# Recognizing a Streptomyces neocarzinostatin family protein with a helical minibinder

A lysine stands out as the only charged residue in a patch otherwise made of small, aliphatic and neutral polar side chains. The patch spans strands and loops of the target, a neocarzinostatin family protein from Streptomyces, and is the site approached here by a 78-residue minibinder. All structures and outcomes below come from computation, and none has been measured in the laboratory.

Target sequence: MKHRIKARTVGKGIALASAGFAAALALSTSASAAPSLSVSPNSSLSDGQSVTVSGSGYKPGSTIVLLQCDGDKPQGTACDKQALVAAAADAKGGIKATFTVHKQFTGSNMAGGSGTSKVDCSSGHCYIGATDASHPGAQGAGVVLTFS

Starting design: QNPPRFLSDEELERLFRKFMELLEAGKSDEVARELGEYEGLSSKQAERFREMARRELKENPESESARMLLGLLEFFAA

This is the structural model for those sequences.
């Protein structure tokens, strides 16, 4: 009598997966709050309109670069480098700056590539993004702009 | 048309002081516009420009304008 088969041979692999998930979650909780950005107003915009950009969660003293970009292209690859604004993060990690938005511009690749493109924010999706000038590959979430 | 052009050391120094004045006046958009349209700095001139900004920051560690200029120059570097 015996058995029964200890058909047990198959159940073992699954238990190991559970332990791995717990460790991965612990790593993801150590991230400091990602920088956040807001733009007011961000809708019903006119070409050449000034908006207020505010942000938090930046490293104090860092230079933060603000750019309007084409949201229908890979991130950072079609941005209006002539309208770039720099803001210094204050001691609390906050930024505030005035930014002039445009409905149309020549987009430049600011993500390490080359090339330009015509951007039309009235027929496409544009955004204002922010990046640390010393770590230009790490952009936080941008703010979508809607033009009238 | 803004073709690349060679700047002498004296012209680089004047451009550096101009950008510092603009940044002190809160006109970072004007500095960025000139850097974006002015693609005439060679890699050597760009590094010399960054060194001027680093020297200023070393002498005046609290200079927001020098820190911003260095950040912009590093951002525009290839």
């Amino acid at each position: 009598m015996k058995h029964r088969i200890k058909a047990r041979t198959v159940g073992k692999g699954i238990a190991l997966a559970s332990a791995g998930f717990a460790a991965a979650l612990a790593l993801s909780t150590s991230a400091s709050a990602a920088p956040s950005l807001s733009v007011s107003p961000n809708s019903s915009l006119s070409d050449g309109q000034s908006v207020t950009v505010s942000g938090s969660g930046y490293k104090p003293g860092s230079t933060i670069v603000l750019l309007q970009c084409d949201g229908d292209k890979p991130q950072g690859t079609a941005c209006d480098k002539q309208a770039l604004v720099a803001a210094a993060a204050d001691a609390k990690g906050g930024i505030k700056a005035t930014f002039t938005v445009h409905k149309q511009f020549t987009g430049s690749n600011m993500a390490g590539g080359s090339g330009t493109s015509k951007v039309d924010c009235s027929s496409g999706h544009c955004y204002i993004g922010a990046t640390d000038a010393s770590h230009p590959g790490a952009q936080g979430a941008g703010v979508v702009l809607t033009f009238s | 048309q803004n073709p690349p052009r060679f700047l002498s050391d004296e012209e680089l120094e004047r451009l550096f002081r101009k950008f510092m004045e603009l940044l002190e006046a809160g006109k970072s958009d004007e500095v960025a516009r000139e850097l974006g349209e002015y693609e005439g700095l060679s890699s050597k001139q760009a590094e010399r420009f960054r060194e001027m900004a680093r020297r200023e920051l070393k002498e005046n560690p609290e200079s927001e304008s020098a820190r911003m200029l260095l950040g912009l120059l590093e951002f525009f570097a290839a």

The starting design meets the target with helices 2 and 4. From helix 2, E39 forms a salt bridge with the target's lysine, K81, while A32 rests on target L84 and S28 hydrogen-bonds to the backbone of target A86. From helix 4, E64, M68 and L72 lie along the target strand from A86 to A88. Farther along, binder F75 nestles among target V65, L84, M110, A133 and P136, and binder F76 leans on target K81 and L84.

## 1. L72->F

The L72->F mutant is predicted to bind far worse than the starting design. Binder L72 lies against target A86, and with phenylalanine in its place the complex can no longer be modelled reliably. Both side chains are hydrophobic, so shape is the likely problem: a broad, rigid ring may not fit where helix and strand come close.

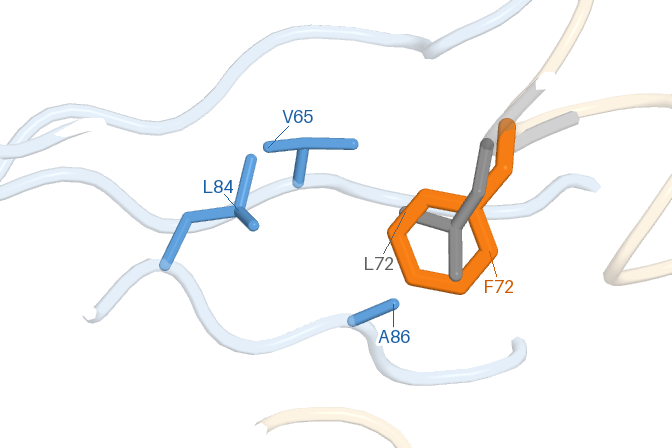
The binder's L72->F substitution, with the old side chain in gray, the new one in orange, and target V65, L84 and A86 in blue. In every panel, a dashed line is a polar contact in that particular model; the description keeps to bonds found in a majority of the models.

## 2. R67->K/L72->R

Together, R67->K/L72->R underperform by a wide margin in silico. Binder R67 only grazes target G61 and T63, whereas L72 sits on target A86, and the mutant has no dependable placement. A charge at the nonpolar position 72 is a likelier cause than the conservative exchange at 67, although the pair does not separate them.

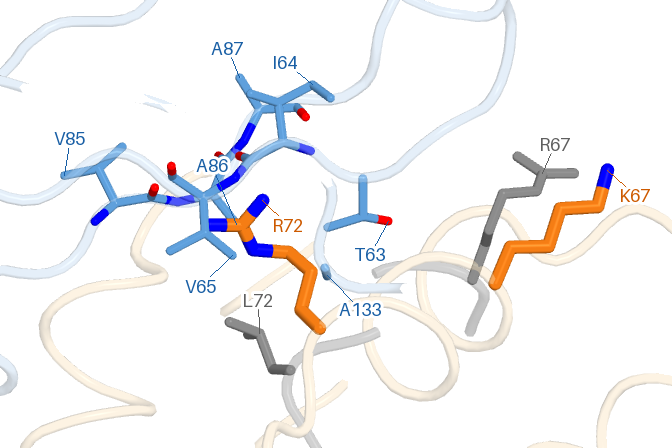
R67->K/L72->R laid onto the earlier design's pose, near target T63, V65, A86 and A133.

## 3. L72->K

On its own, L72->K is far inferior by the score. No convincing binding arrangement remains once lysine replaces the leucine that covers target A86. This supports the inference that position 72 does not tolerate a positive charge, which would have to shed water with no acidic partner to compensate.

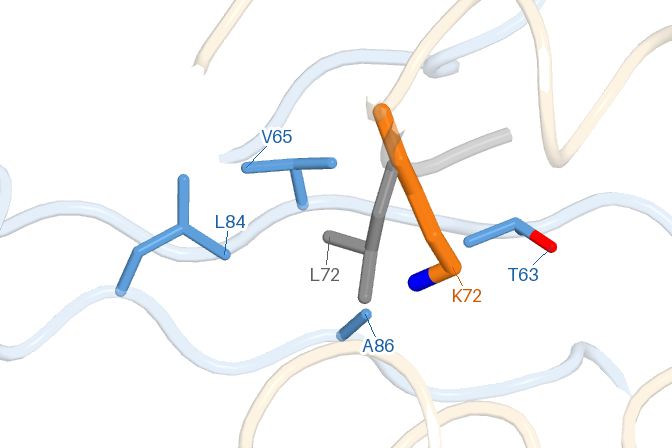
L72->K on the binder, shown with target T63, V65, L84 and A86.

## 4. R67->S/F75->W

The R67->S/F75->W mutant is expected to be a weaker binder than the starting design. Binder F75 occupies the hydrophobic hollow around target V65, M110 and P136, but where the tryptophan would sit is uncertain. The larger indole may crowd the hollow, though the removal of R67 could also be responsible.

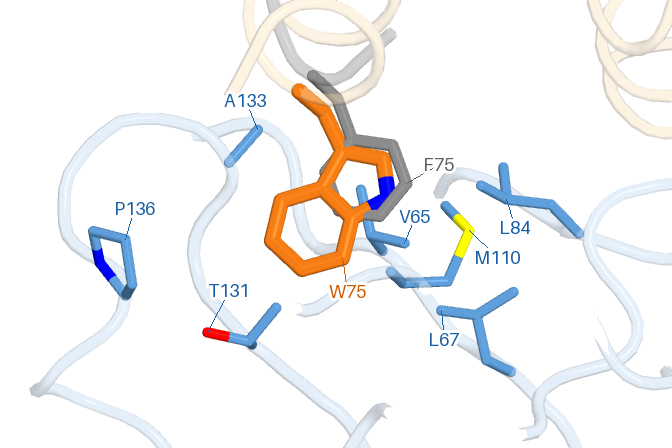
F75->W amid target V65, L84, M110, A133 and P136.

## 5. R67->Y

With R67->Y, the design underperforms in silico. The arginine brushes target G61 and T63, and the tyrosine keeps only a glancing approach to T63. Such marginal contacts do not explain the loss, but the result cautions against treating position 67 as neutral in a double mutant.

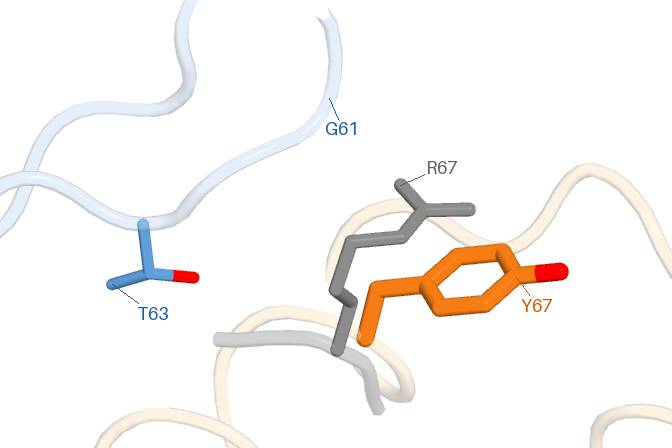
R67->Y beside target G61 and T63.

## 6. L72->M

Predicted binding is about unchanged by L72->M, and leucine is retained. Methionine rests on target A86 just as leucine does. Set against phenylalanine, arginine and lysine, this suggests that the position needs an uncharged, non-aromatic side chain of roughly leucine's volume.

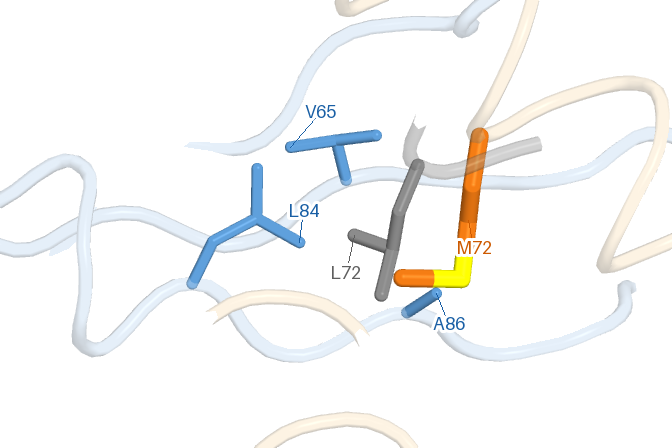
L72->M facing target V65, L84 and A86.

## 7. M68->I/F76->D

A far weaker binder is expected from M68->I/F76->D. In the starting design, M68 covers target A86 and A87 while F76 lies against target K81 and L84; the mutant finds no well-defined position. Aspartate could in principle pair with K81, but it offers little surface to L84, and isoleucine lacks methionine's reach. Either substitution, or both, may account for the loss.

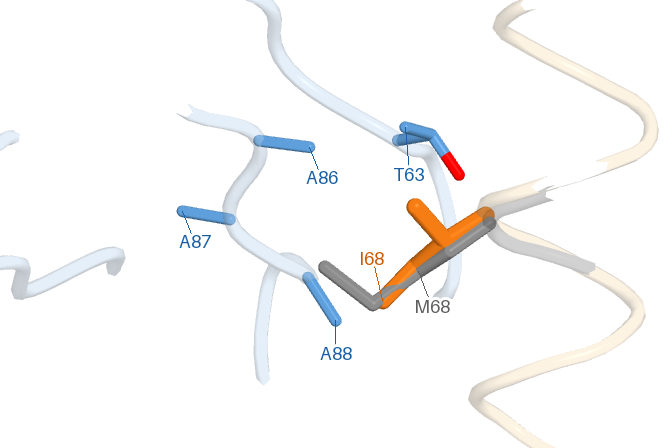
M68->I laid onto the earlier design's pose, with target T63, A86, A87 and A88.

## 8. K18->R

The K18->R mutant is level with the starting design by the score and is not carried forward. Position 18 lies on binder helix 1, where neither lysine nor arginine makes lasting contact with the target. A substitution that preserves charge outside the interface presumably has little to act on.

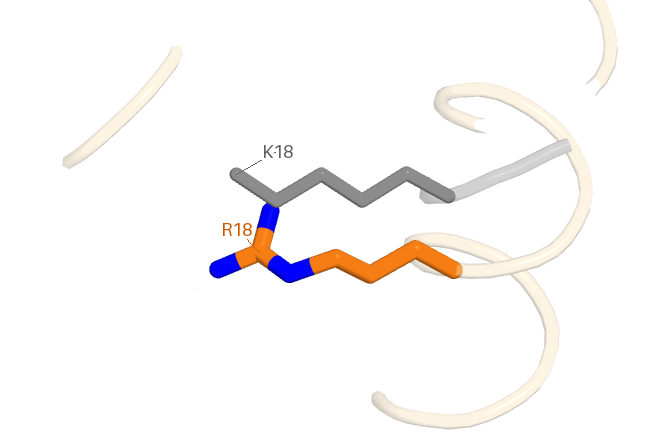
K18->R on the binder, with no target residue close enough to be drawn.

## 9. R67->G/F75->L

Combining R67->G/F75->L gives a design predicted to bind worse. The ring that spans the target hollow from V65 to P136 is gone, and the modelled complex is too uncertain to assign new contacts. Leucine may underfill the hollow and glycine may loosen helix 4, but their effects cannot be told apart here.

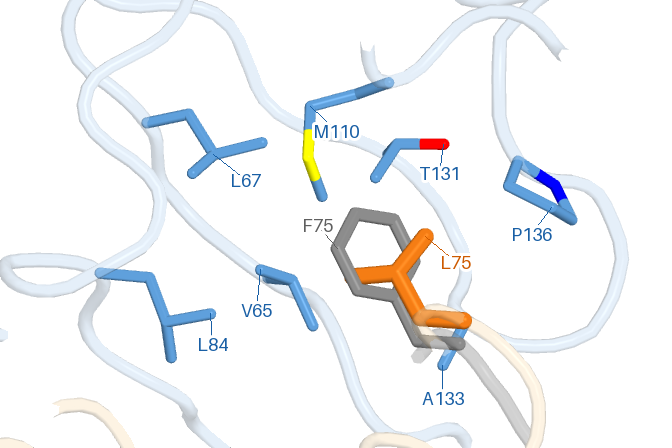
F75->L with target V65, L84, M110, A133 and P136 around it.

## 10. S28->L

By the score, S28->L is inferior to the starting design. Binder S28 both fits against target A86 and hydrogen-bonds to its backbone, whereas the mutant cannot be placed with confidence. Leucine has no hydroxyl for that bond and probably needs more room than this close approach allows.

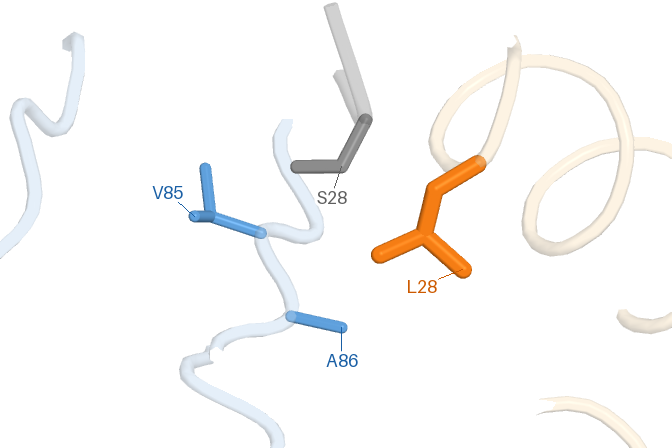
S28->L next to target V85 and A86.

## 11. M68->Q

The M68->Q mutant underperforms in silico, leaving the starting design as the best design so far. Methionine lies across target A86 and A87, and with glutamine the binding geometry becomes unclear. The two side chains are similar in length, so the likely cost is a polar amide set against alanine methyl groups.

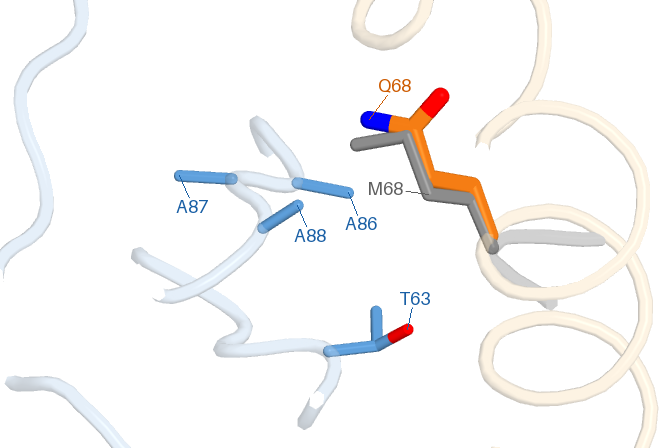
M68->Q laid onto the earlier design's pose, alongside target T63, A86, A87 and A88.

## 12. A78->Q

The A78->Q mutant is predicted to bind far better and becomes the best design so far. Alanine at the binder's C-terminus, just beyond helix 4, has no persistent contact with the target. Glutamine reaches across to hydrogen-bond to the backbone of target A133 and lies against P136.

Binder F75 gives up its contact with target L84, but the new anchor apparently outweighs this. Even where a target's side chains are nonpolar, its backbone offers partners to a polar group long enough to reach them.

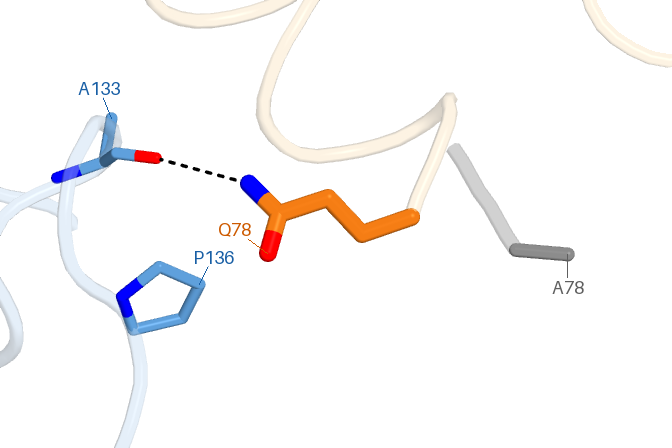
A78->Q with target A133 and P136.

## 13. F75->L

Made in the design that now carries Q78, F75->L is far inferior by the score. Phenylalanine here contacts target V65, M110, T131, A133 and P136, while leucine no longer reaches T131 or A133. Elsewhere, binder L72 trades target A86 for L84, and binder M68 picks up target T63. The smaller side chain seems to leave the hollow incompletely filled, with nothing adequate in return, and the substitution is not kept.

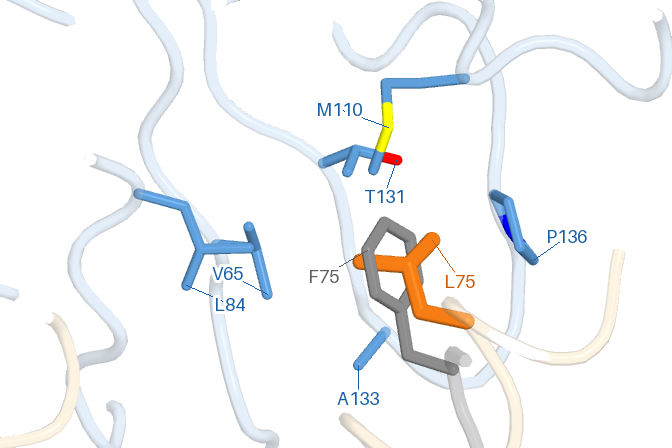
F75->L among target V65, M110, T131, A133 and P136.

## 14. G71->D/F75->L

The G71->D/F75->L mutant outperforms the Q78 design in silico, and both substitutions join Q78 in the best design so far. Binder G71, on helix 4, only skims target A133, whereas aspartate sits against target T63 and hydrogen-bonds to it. In the hollow, L75 retains only target V65. Binder E64 also leaves target A88, and Q78 leaves target P136.

Because F75->L alone fares far worse in the same background, the gain can be assigned to adding D71. A plausible reason is that its carboxylate engages a threonine hydroxyl that glycine leaves unused, and replacing glycine may also steady the helix. Whether D71 would do better still alongside F75 is untested.

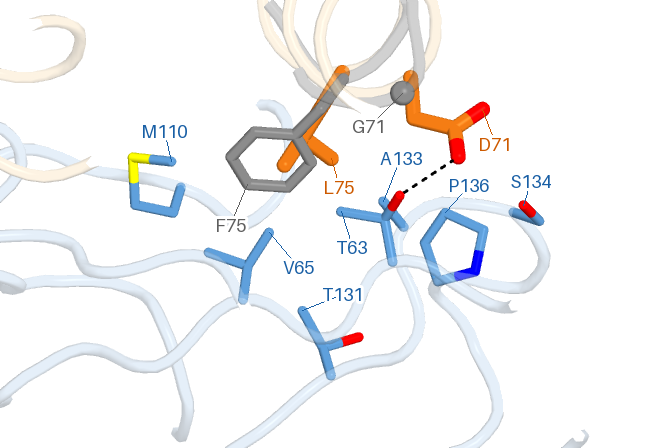
G71->D/F75->L shown with target T63, V65, M110, A133 and P136.

## 15. S28->L/D29->T

Adding S28->L/D29->T is expected to give a weaker binder than the best design so far. The binder shifts on the target: L28 meets target T63, A86 and A87, and T29 lies on V85 and takes over the hydrogen bond to the A86 backbone. The original D29 only brushes target Q82, L84 and V85. Binder R33 also gains hydrogen bonds to the backbone of target Q82 and A83.

In exchange, binder A32 loses target L84, and M68 loses A86 and A87. The new contacts apparently do not repay the loss of this nonpolar packing, and neither substitution is retained.

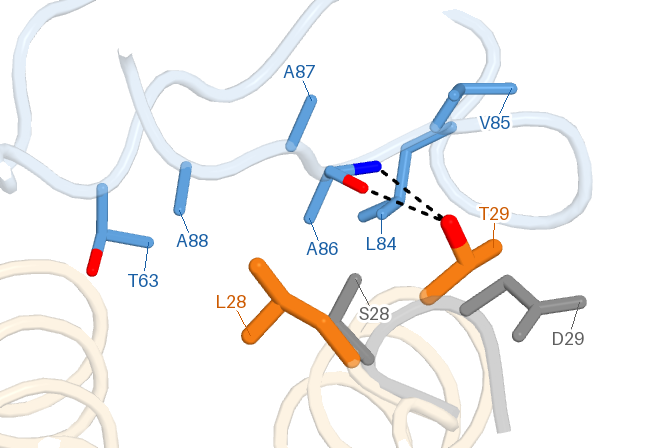
S28->L/D29->T with the old binder laid onto the new pose, near target T63, V85, A86 and A87.

## 16. R67->P

Worse binding is predicted for R67->P, so arginine stays. Its light contact with target G61 and T63 dwindles to T63 alone. Meanwhile binder A32 gains target Q82, and D71 gains target A133 and a hydrogen bond to S134. These contacts do not account for the decline, which may instead reflect strain in helix 4, since proline lacks the backbone NH used in helical hydrogen bonding.

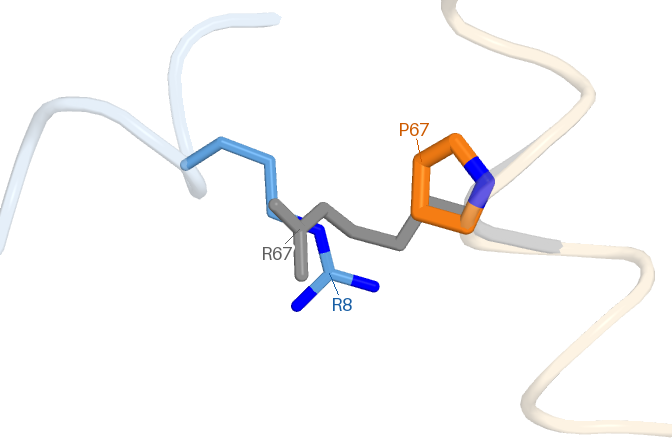
R67->P with the old binder laid onto the new pose, and target R8 drawn.

## What the target asks of a binder

The best design overall is mutant 14, which carries G71->D/F75->L/A78->Q. It is predicted to bind far better than the starting design, and its interface is modelled with confidence.

Final design: QNPPRFLSDEELERLFRKFMELLEAGKSDEVARELGEYEGLSSKQAERFREMARRELKENPESESARMLLDLLELFAQ

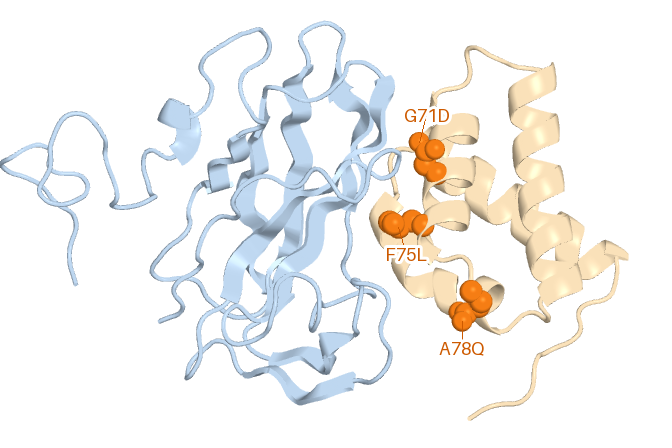
The whole final complex, with the target in pale blue, the binder in pale orange and the side chains that differ from the start as orange spheres.

The predictions favor a nonpolar face of helix 4 laid along the target's alanine-rich strand. Binder M68 covers target A86 to A88, and position 72 takes leucine or methionine against A86. In the final design, F76 rests on target K81, L84 and M110, while helix 2 contributes A32 against L84 and the E39 salt bridge to K81, though none of these positions is varied alone. Position 75 is hydrophobic and faces target V65, with phenylalanine favored over leucine when 71 is glycine, and leucine succeeding only in company with D71.

Around this core, the predictions favor well-placed hydrogen bonds: a small serine at 28 for the backbone of target A86, and aspartate at 71 for target T63. Glutamine at 78 brings a large computed gain when introduced, although its bond to target A133 is not among the steady contacts of the final model.

They disfavor a ring or a positive charge at 72, a polar amide at 68, a bulky leucine at 28, and tyrosine or proline in place of R67. New contacts are best sought where they leave the binder's packing on the alanine-rich strand intact.